Scientist: The target is a DUF2190 family protein from Mailhella, possibly just one domain of it. The binder is a nanobody, numbered sequentially along its chain.

Target: MQNKIQGTHLVIYAPSSTPVKGGDLVKLGDSFYGVAVNDLAVNETGIVDTDGVFELPKATGAVTQGAPLYVGSDGKVTATATDKAYCGRAFAAAGGSDATVKVMLNFGVDPSAYNAG

Starting binder: QVQLVESGGGSVQAGGSLRLSCAASGSSFSILLMGWYRQAPGKQRELVAAIDFYGVTEYADFVKGRFTISRDNAKNTVYLQMNSLKPEDTAVYYCKADAQSLEDYYKYYKYWGQGTQVTVSS

Folding the sequences together gives this model.
Amino acid sequence: MQNKIQGTHLVIYAPSSTPVKGGDLVKLGDSFYGVAVNDLAVNETGIVDTDGVFELPKATGAVTQGAPLYVGSDGKVTATATDKAYCGRAFAAAGGSDATVKVMLNFGVDPSAYNAG
Amino acid sequence: QVQLVESGGGSVQAGGSLRLSCAASGSSFSILLMGWYRQAPGKQRELVAAIDFYGVTEYADFVKGRFTISRDNAKNTVYLQMNSLKPEDTAVYYCKADAQSLEDYYKYYKYWGQGTQVTVSS
Repeated sequence: MQNKIQGTHLVIYAPSSTPVKGGDLVKLGDSFYGVAVNDLAVNETGIVDTDGVFELPKATGAVTQGAPLYVGSDGKVTATATDKAYCGRAFAAAGGSDATVKVMLNFGVDPSAYNAG
Repeated sequence: QVQLVESGGGSVQAGGSLRLSCAASGSSFSILLMGWYRQAPGKQRELVAAIDFYGVTEYADFVKGRFTISRDNAKNTVYLQMNSLKPEDTAVYYCKADAQSLEDYYKYYKYWGQGTQVTVSS
């Protein structure tokens, strides 16, 4: 395959205003996220991972396995789509008061965008 | 463990050139990203240039057009060709490597060199 540049899901990233801890969810674009693999200072170039299952902070509310997931303004993951960017699908169910949810990052399609008409 | 050895620093006149080298040595790691940072007295360390395993590069705005980063993956060595040097380029230059463990692919490490002095006189 002559047009394949790389077979990795690791992307170069540098935080511009706030330092990032390893494990933090970072926004890379519209409905495109990564998880930092190490701590990064402001303007330190490092690596974020854009593929896999990650345990991330969850907003209040139960989610079912396979639920479409979105990132709220507080940086927490929720099944509530309104005014929030898509980040993937629930790998497993999470209870209403669970602090985290396992996210298949950048997986699938945003059903709210498909039906936005 | 990865160890980084910088070389090629020194003193030059403004308009001159230097070539920095940084060799990474160690086993059980894949070196994913290498780069150069600099720190002048009283200033914070700042990115100069970075290059990943596949040759994707990033340059700080202040070095665009004057410096070129390159990498020899067989030697795990990164180079910084610095041309048209200015007194403002005077700083300690640090090599950085971001590595993935071959023993545990979920483990990532950052390594810094000891630094090499670059002095540009007017």

What is the site like?

Colleague: The target's strands present L10, I12, T45, G46 and I47, a largely hydrophobic patch, flanked by loops carrying Q6, T8, V37, N38, D39 and E44. The nanobody meets it with all three CDRs and framework residue Y37. Every structure and binding outcome here comes from prediction, not measurement.

Scientist: Estimate whether D52I, in CDR2, improves, impairs or maintains binding.

Colleague: It likely improves it greatly. Both side chains pack against target I12, but isoleucine probably suits that nonpolar neighbor better than a carboxylate, which is costly to shield from water. Binder Y54 also leaves target T8 and gains a hydrogen bond to the L10 backbone. This mutant becomes the parent, the design we build on.

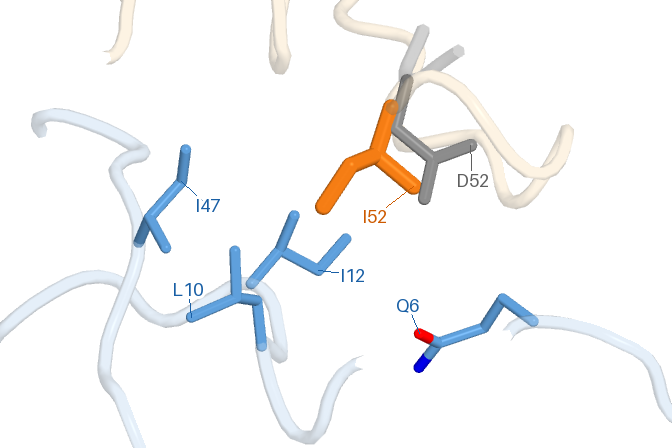
D52I near target L10 and I12, with the old side chain gray, the new one orange and target residues blue. Each close-up shows one of several predicted models, with close polar atoms joined by dashes; a bond that most other predictions lack is treated as absent in the text.

Scientist: Is binding preserved, improved or reduced following L33I, in CDR1?

Colleague: Sharply reduced, in the prediction. Leucine rests on target I12, T45, G46 and I47. Isoleucine, branching nearer the backbone, misses T45, and binder Y54 loses its bond to L10. Shape seems to matter in these surroundings.

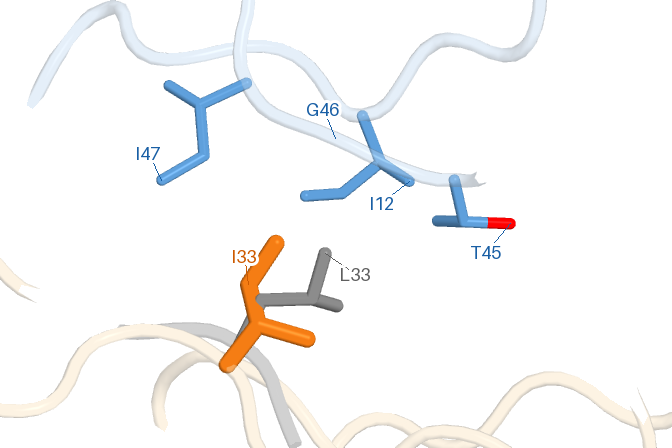
L33I with target I12, T45, G46 and I47.

Scientist: Could Y54V, in CDR2, cost the binder some grip?

Colleague: Yes, the predicted grip loosens greatly. Tyrosine lies against target Q6 and hydrogen-bonds to the L10 backbone. Valine is shorter and has no hydroxyl, which may explain why no reliable pose emerges.

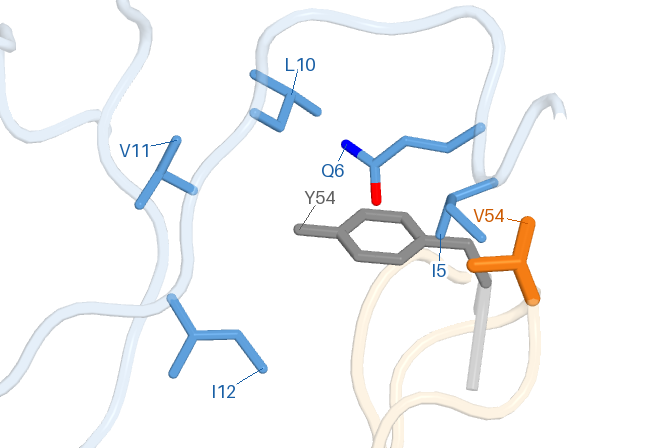
Y54V with target I5, Q6 and L10.

Scientist: Estimate the effect of S30R/I52D/E58V/Y105P.

Colleague: It likely impairs binding severely. Binder positions 30 and 105 make no lasting contact before or after. In CDR2, E58V trades packing and a hydrogen bond at target T45 for packing on I12. Returning aspartate beside I12 undoes the earlier gain, making it the natural suspect, though the other substitutions may contribute.

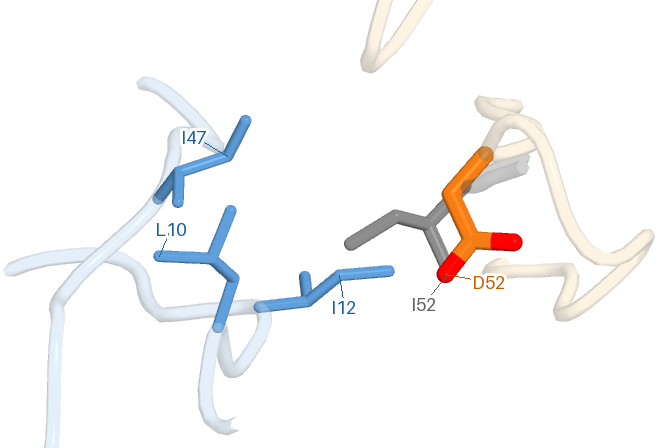
I52D with target L10, I12 and I47.

Scientist: Is binding preserved, improved or reduced with E58V/K96R/D98E/Y109G?

Colleague: Predicted binding is much reduced, with no dependable pose. In the parent, CDR3 residue K96 forms a salt bridge with target E44 and a hydrogen bond to the T45 backbone, while binder D98 and Y109 only graze the target. Arginine keeps the charge but might fit poorly; no single substitution can be blamed.

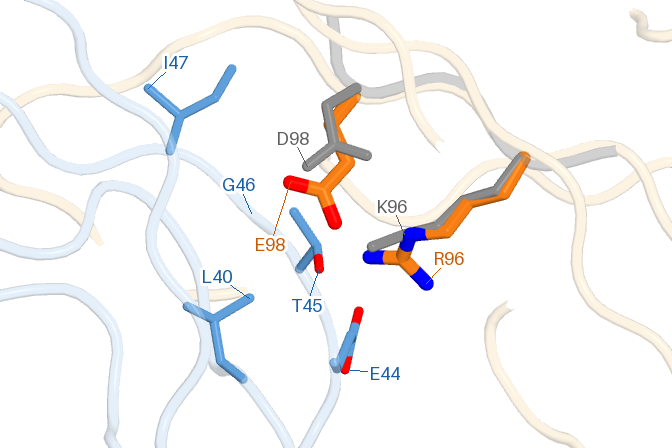
K96R and D98E, overlaid on the parent's pose, with target E44, T45 and I47.

Scientist: Could I52F/E58L/Y108T/Y109N loosen the hold?

Colleague: Yes, the modelled hold is far weaker, and the binder finds no convincing position. Phenylalanine adds bulk beside target I12, leucine cannot make E58's bond to T45, and threonine replaces the CDR3 ring resting on V37. Any of these could matter.

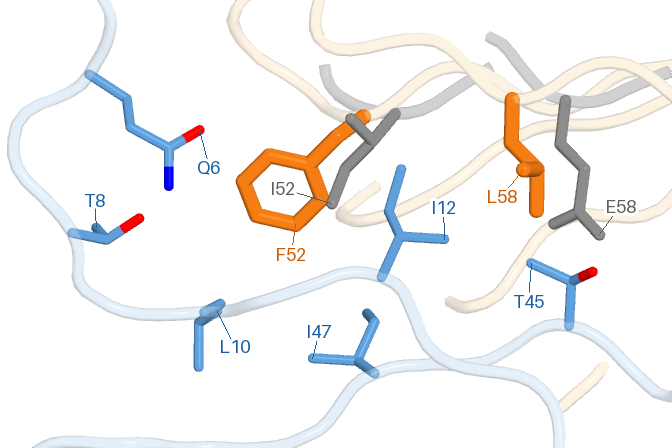
I52F and E58L with target I12, T45 and I47.

Scientist: Would you expect Y54T to improve, impair or maintain binding?

Colleague: It likely impairs it heavily, leaving the pose uncertain. Threonine has a hydroxyl, but probably cannot reach the target's L10 backbone or cover Q6 as tyrosine does.

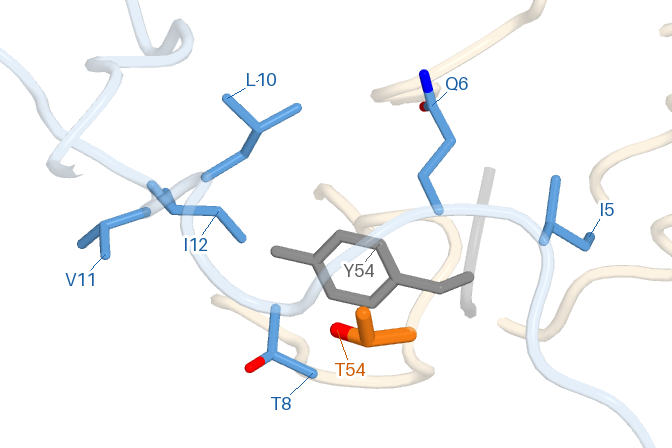
Y54T with target Q6, L10 and V11.

Scientist: And following Y54H, is binding preserved, improved or reduced?

Colleague: Greatly reduced, by prediction. Histidine's ring still meets target Q6, but the bond to L10 disappears. Binder E58 also loses its bond to T45, although framework L47 now packs there. A ring alone seems insufficient.

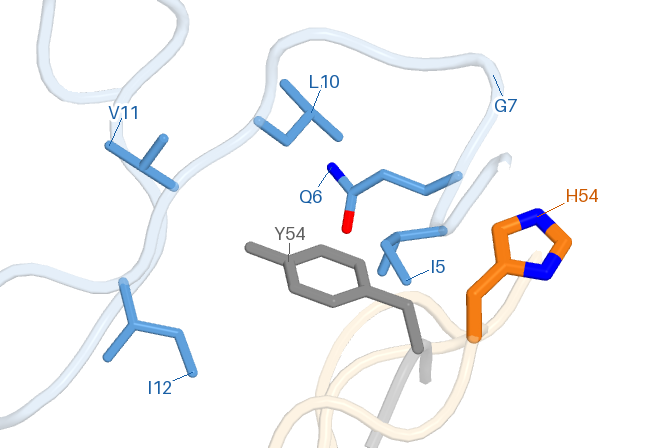
Y54H with target I5, Q6 and L10.

Scientist: Could L33I/E58D/K96M/Y109E cost some grip?

Colleague: Yes, a great deal of the predicted grip goes, and no trustworthy pose remains. Methionine cannot form K96's salt bridge with target E44, while the changes at 33 and 58 alter residues that touch T45. Their separate effects are unresolved. The parent still carries only D52I.

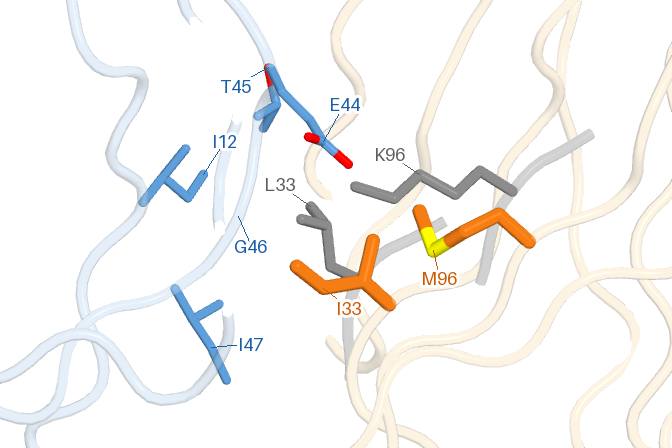
L33I and K96M with target I12, E44 and T45.

Scientist: Estimate whether S30R/L32I/F53Y/V56Q helps, hurts or changes nothing.

Colleague: It likely helps. In CDR1, I32 adds target L10 to its contact with I47, and R30 just brushes T8. In CDR2, Y53 packs against Q6 and T8 and hydrogen-bonds to T8, where phenylalanine hardly made contact, and Q56 settles onto I12. Binder L47, D98 and Y108 gain packing, while E58 loses its bond to T45. The broader coverage plausibly explains the gain, but the credit belongs to the set. This is the new parent.

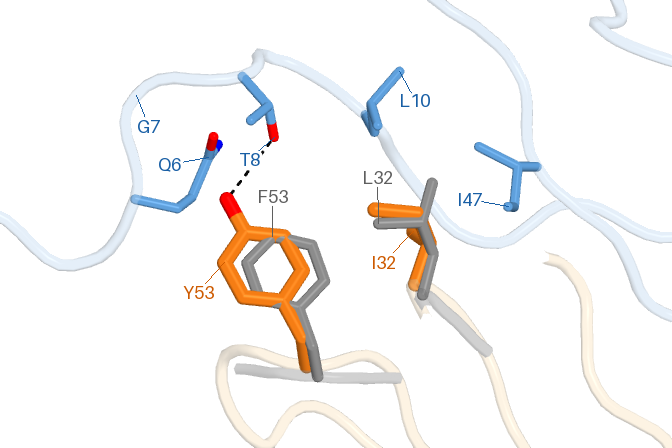
F53Y and L32I with target Q6, T8, L10 and I47.

Scientist: On this parent, is binding preserved, improved or reduced by L33I?

Colleague: The prediction is a steep reduction. Position 33 again loses target T45, and so does binder L47. Binder Y53 stops packing on T8 and Y54 loses its bond to L10, suggesting that the disturbance spreads into CDR2.

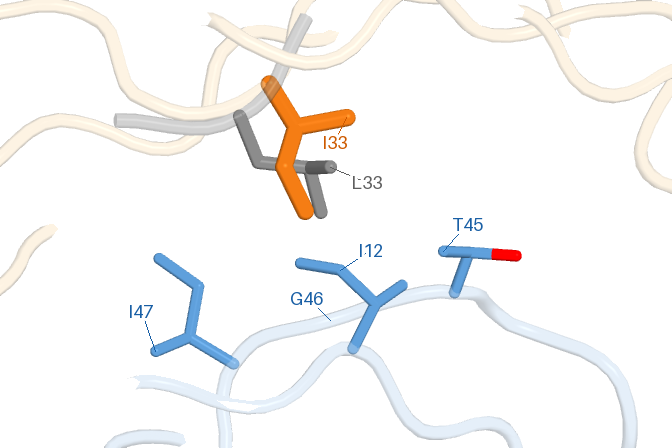
L33I beside target I12, T45, G46 and I47.

Scientist: Could Y54G weaken the grip?

Colleague: Yes, the predicted grip loosens. Tyrosine's packing on target I5 and Q6 and its bond to L10 vanish, as do binder Y53's contacts with T8. Glycine's backbone does hydrogen-bond to Q6, perhaps softening the loss, though this parent differs from the one used for the earlier replacements.

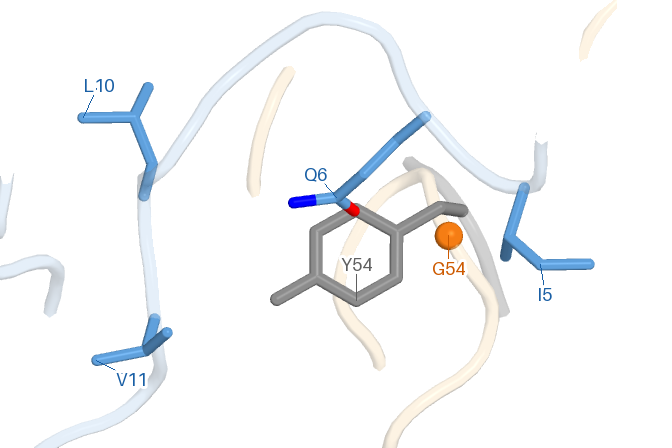
Y54G with target I5, Q6 and L10.

Scientist: What is your estimate for I32T/D98Y?

Colleague: It likely impairs binding badly. Threonine keeps target L10 but loses I47. Y98 extends from I47 to N38 and G46 and bonds to the T45 backbone, while binder K96 loses its own bond there and Y53 loses packing on T8. The new ring may disrupt a better arrangement, or threonine may be too polar.

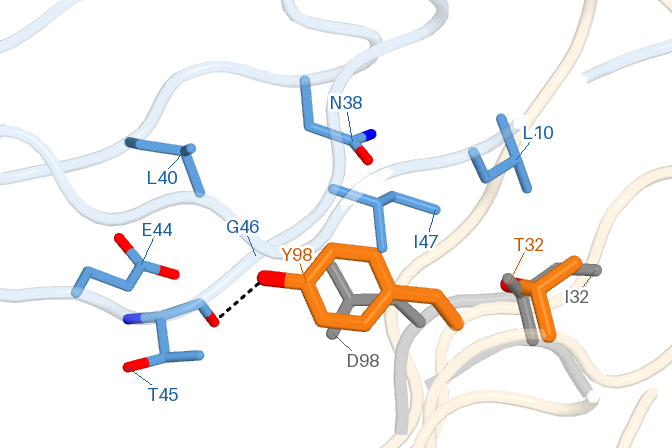
D98Y and I32T with target L10, N38, T45 and I47.

Scientist: Is binding preserved, improved or reduced following L33I/E58V?

Colleague: Improved, in the prediction. I33 still misses target T45, but V58 packs on both T45 and I12, where glutamate was touching only I12. Binder Y37 gains packing on E44 and a further bond to T45. Binder Y108 shifts from L10 to I47, and Y53 and K110 lose some packing.

L33I alone hurts this same parent, so valine makes the difference, perhaps by covering T45. Without E58V alone, we cannot tell whether I33 contributes. Both are carried forward.

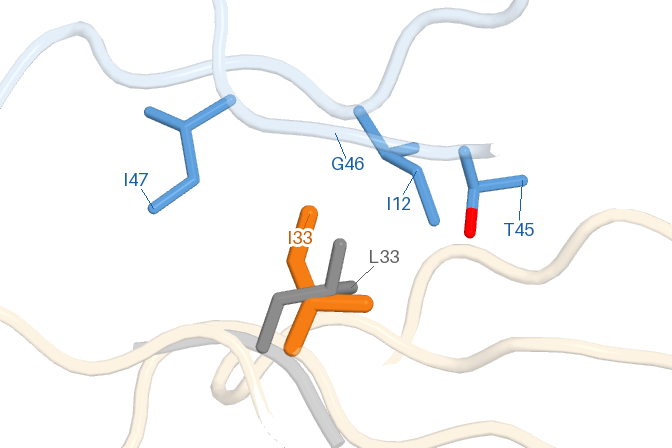
L33I among target I12, T45, G46 and I47.

Scientist: Could Y53T/Y54Q cost the binder its hold?

Colleague: Yes, the computed hold slackens greatly. T53 only skims target Q6 and loses the bond to T8. Q54 keeps packing on I5 and Q6, but bonds to Q6 instead of the L10 backbone. Polar groups apparently need the right reach, though the two effects cannot be separated.

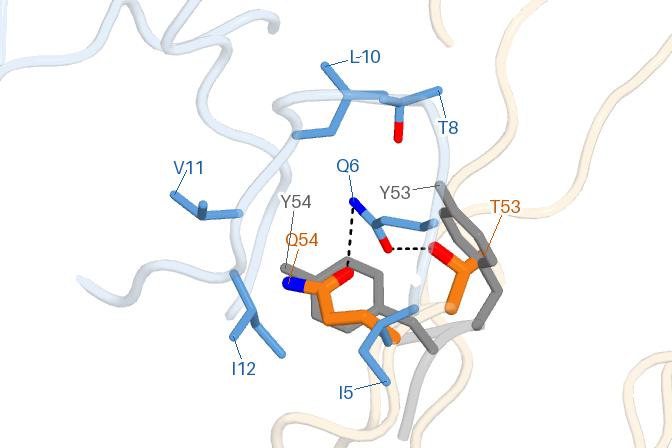
Y54Q and Y53T with target I5, Q6, T8 and L10.

Scientist: Estimate whether Y108M improves, impairs or maintains binding.

Colleague: It likely impairs it greatly, and no credible pose is found. Binder Y108 packs against target V37 and I47 while its backbone bonds to N38. Flexible methionine may fail to hold that stretch of CDR3 in place as the flat ring does.

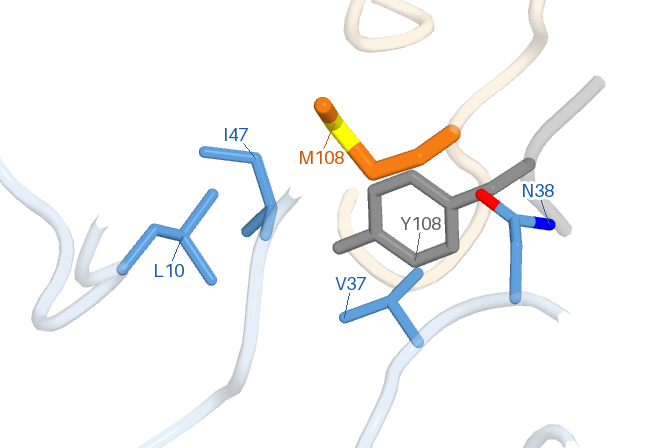
Y108M with target V37, N38 and I47.

Scientist: Which design comes out best overall?

Colleague: The one carrying S30R/L32I/L33I/D52I/F53Y/V56Q/E58V. It is predicted to bind far better than the starting design, with a confidently modelled interface.

Final binder: QVQLVESGGGSVQAGGSLRLSCAASGSSFRIIIMGWYRQAPGKQRELVAAIIYYGQTVYADFVKGRFTISRDNAKNTVYLQMNSLKPEDTAVYYCKADAQSLEDYYKYYKYWGQGTQVTVSS

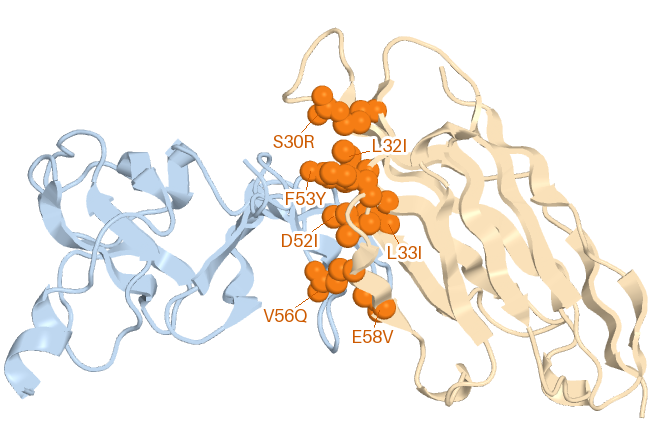
The final complex, with the target pale blue, the binder pale orange and side chains that differ from the start as orange spheres.

Scientist: So what does this target want from a binder?

Colleague: The predictions favor aliphatic side chains over its hydrophobic strands: binder I52 against target V11 and I12, I32 against L10 and I47, and I33 together with V58 around I12 and T45. Around these they favor tyrosines, with Y54 reaching the L10 backbone, Y108 covering V37 and I47, and, less certainly, Y53 bonding to T8. The best design also keeps binder Y37 bonded to T45, and K96 and K110 paired with the target's acidic E44, though none of those is changed alone.

They argue against aspartate at 52, isoleucine at 33 while 58 is still glutamate, smaller residues at 54, and methionine at 108. Judge neighboring substitutions together, because one that lowers predicted binding alone can belong to a better combination.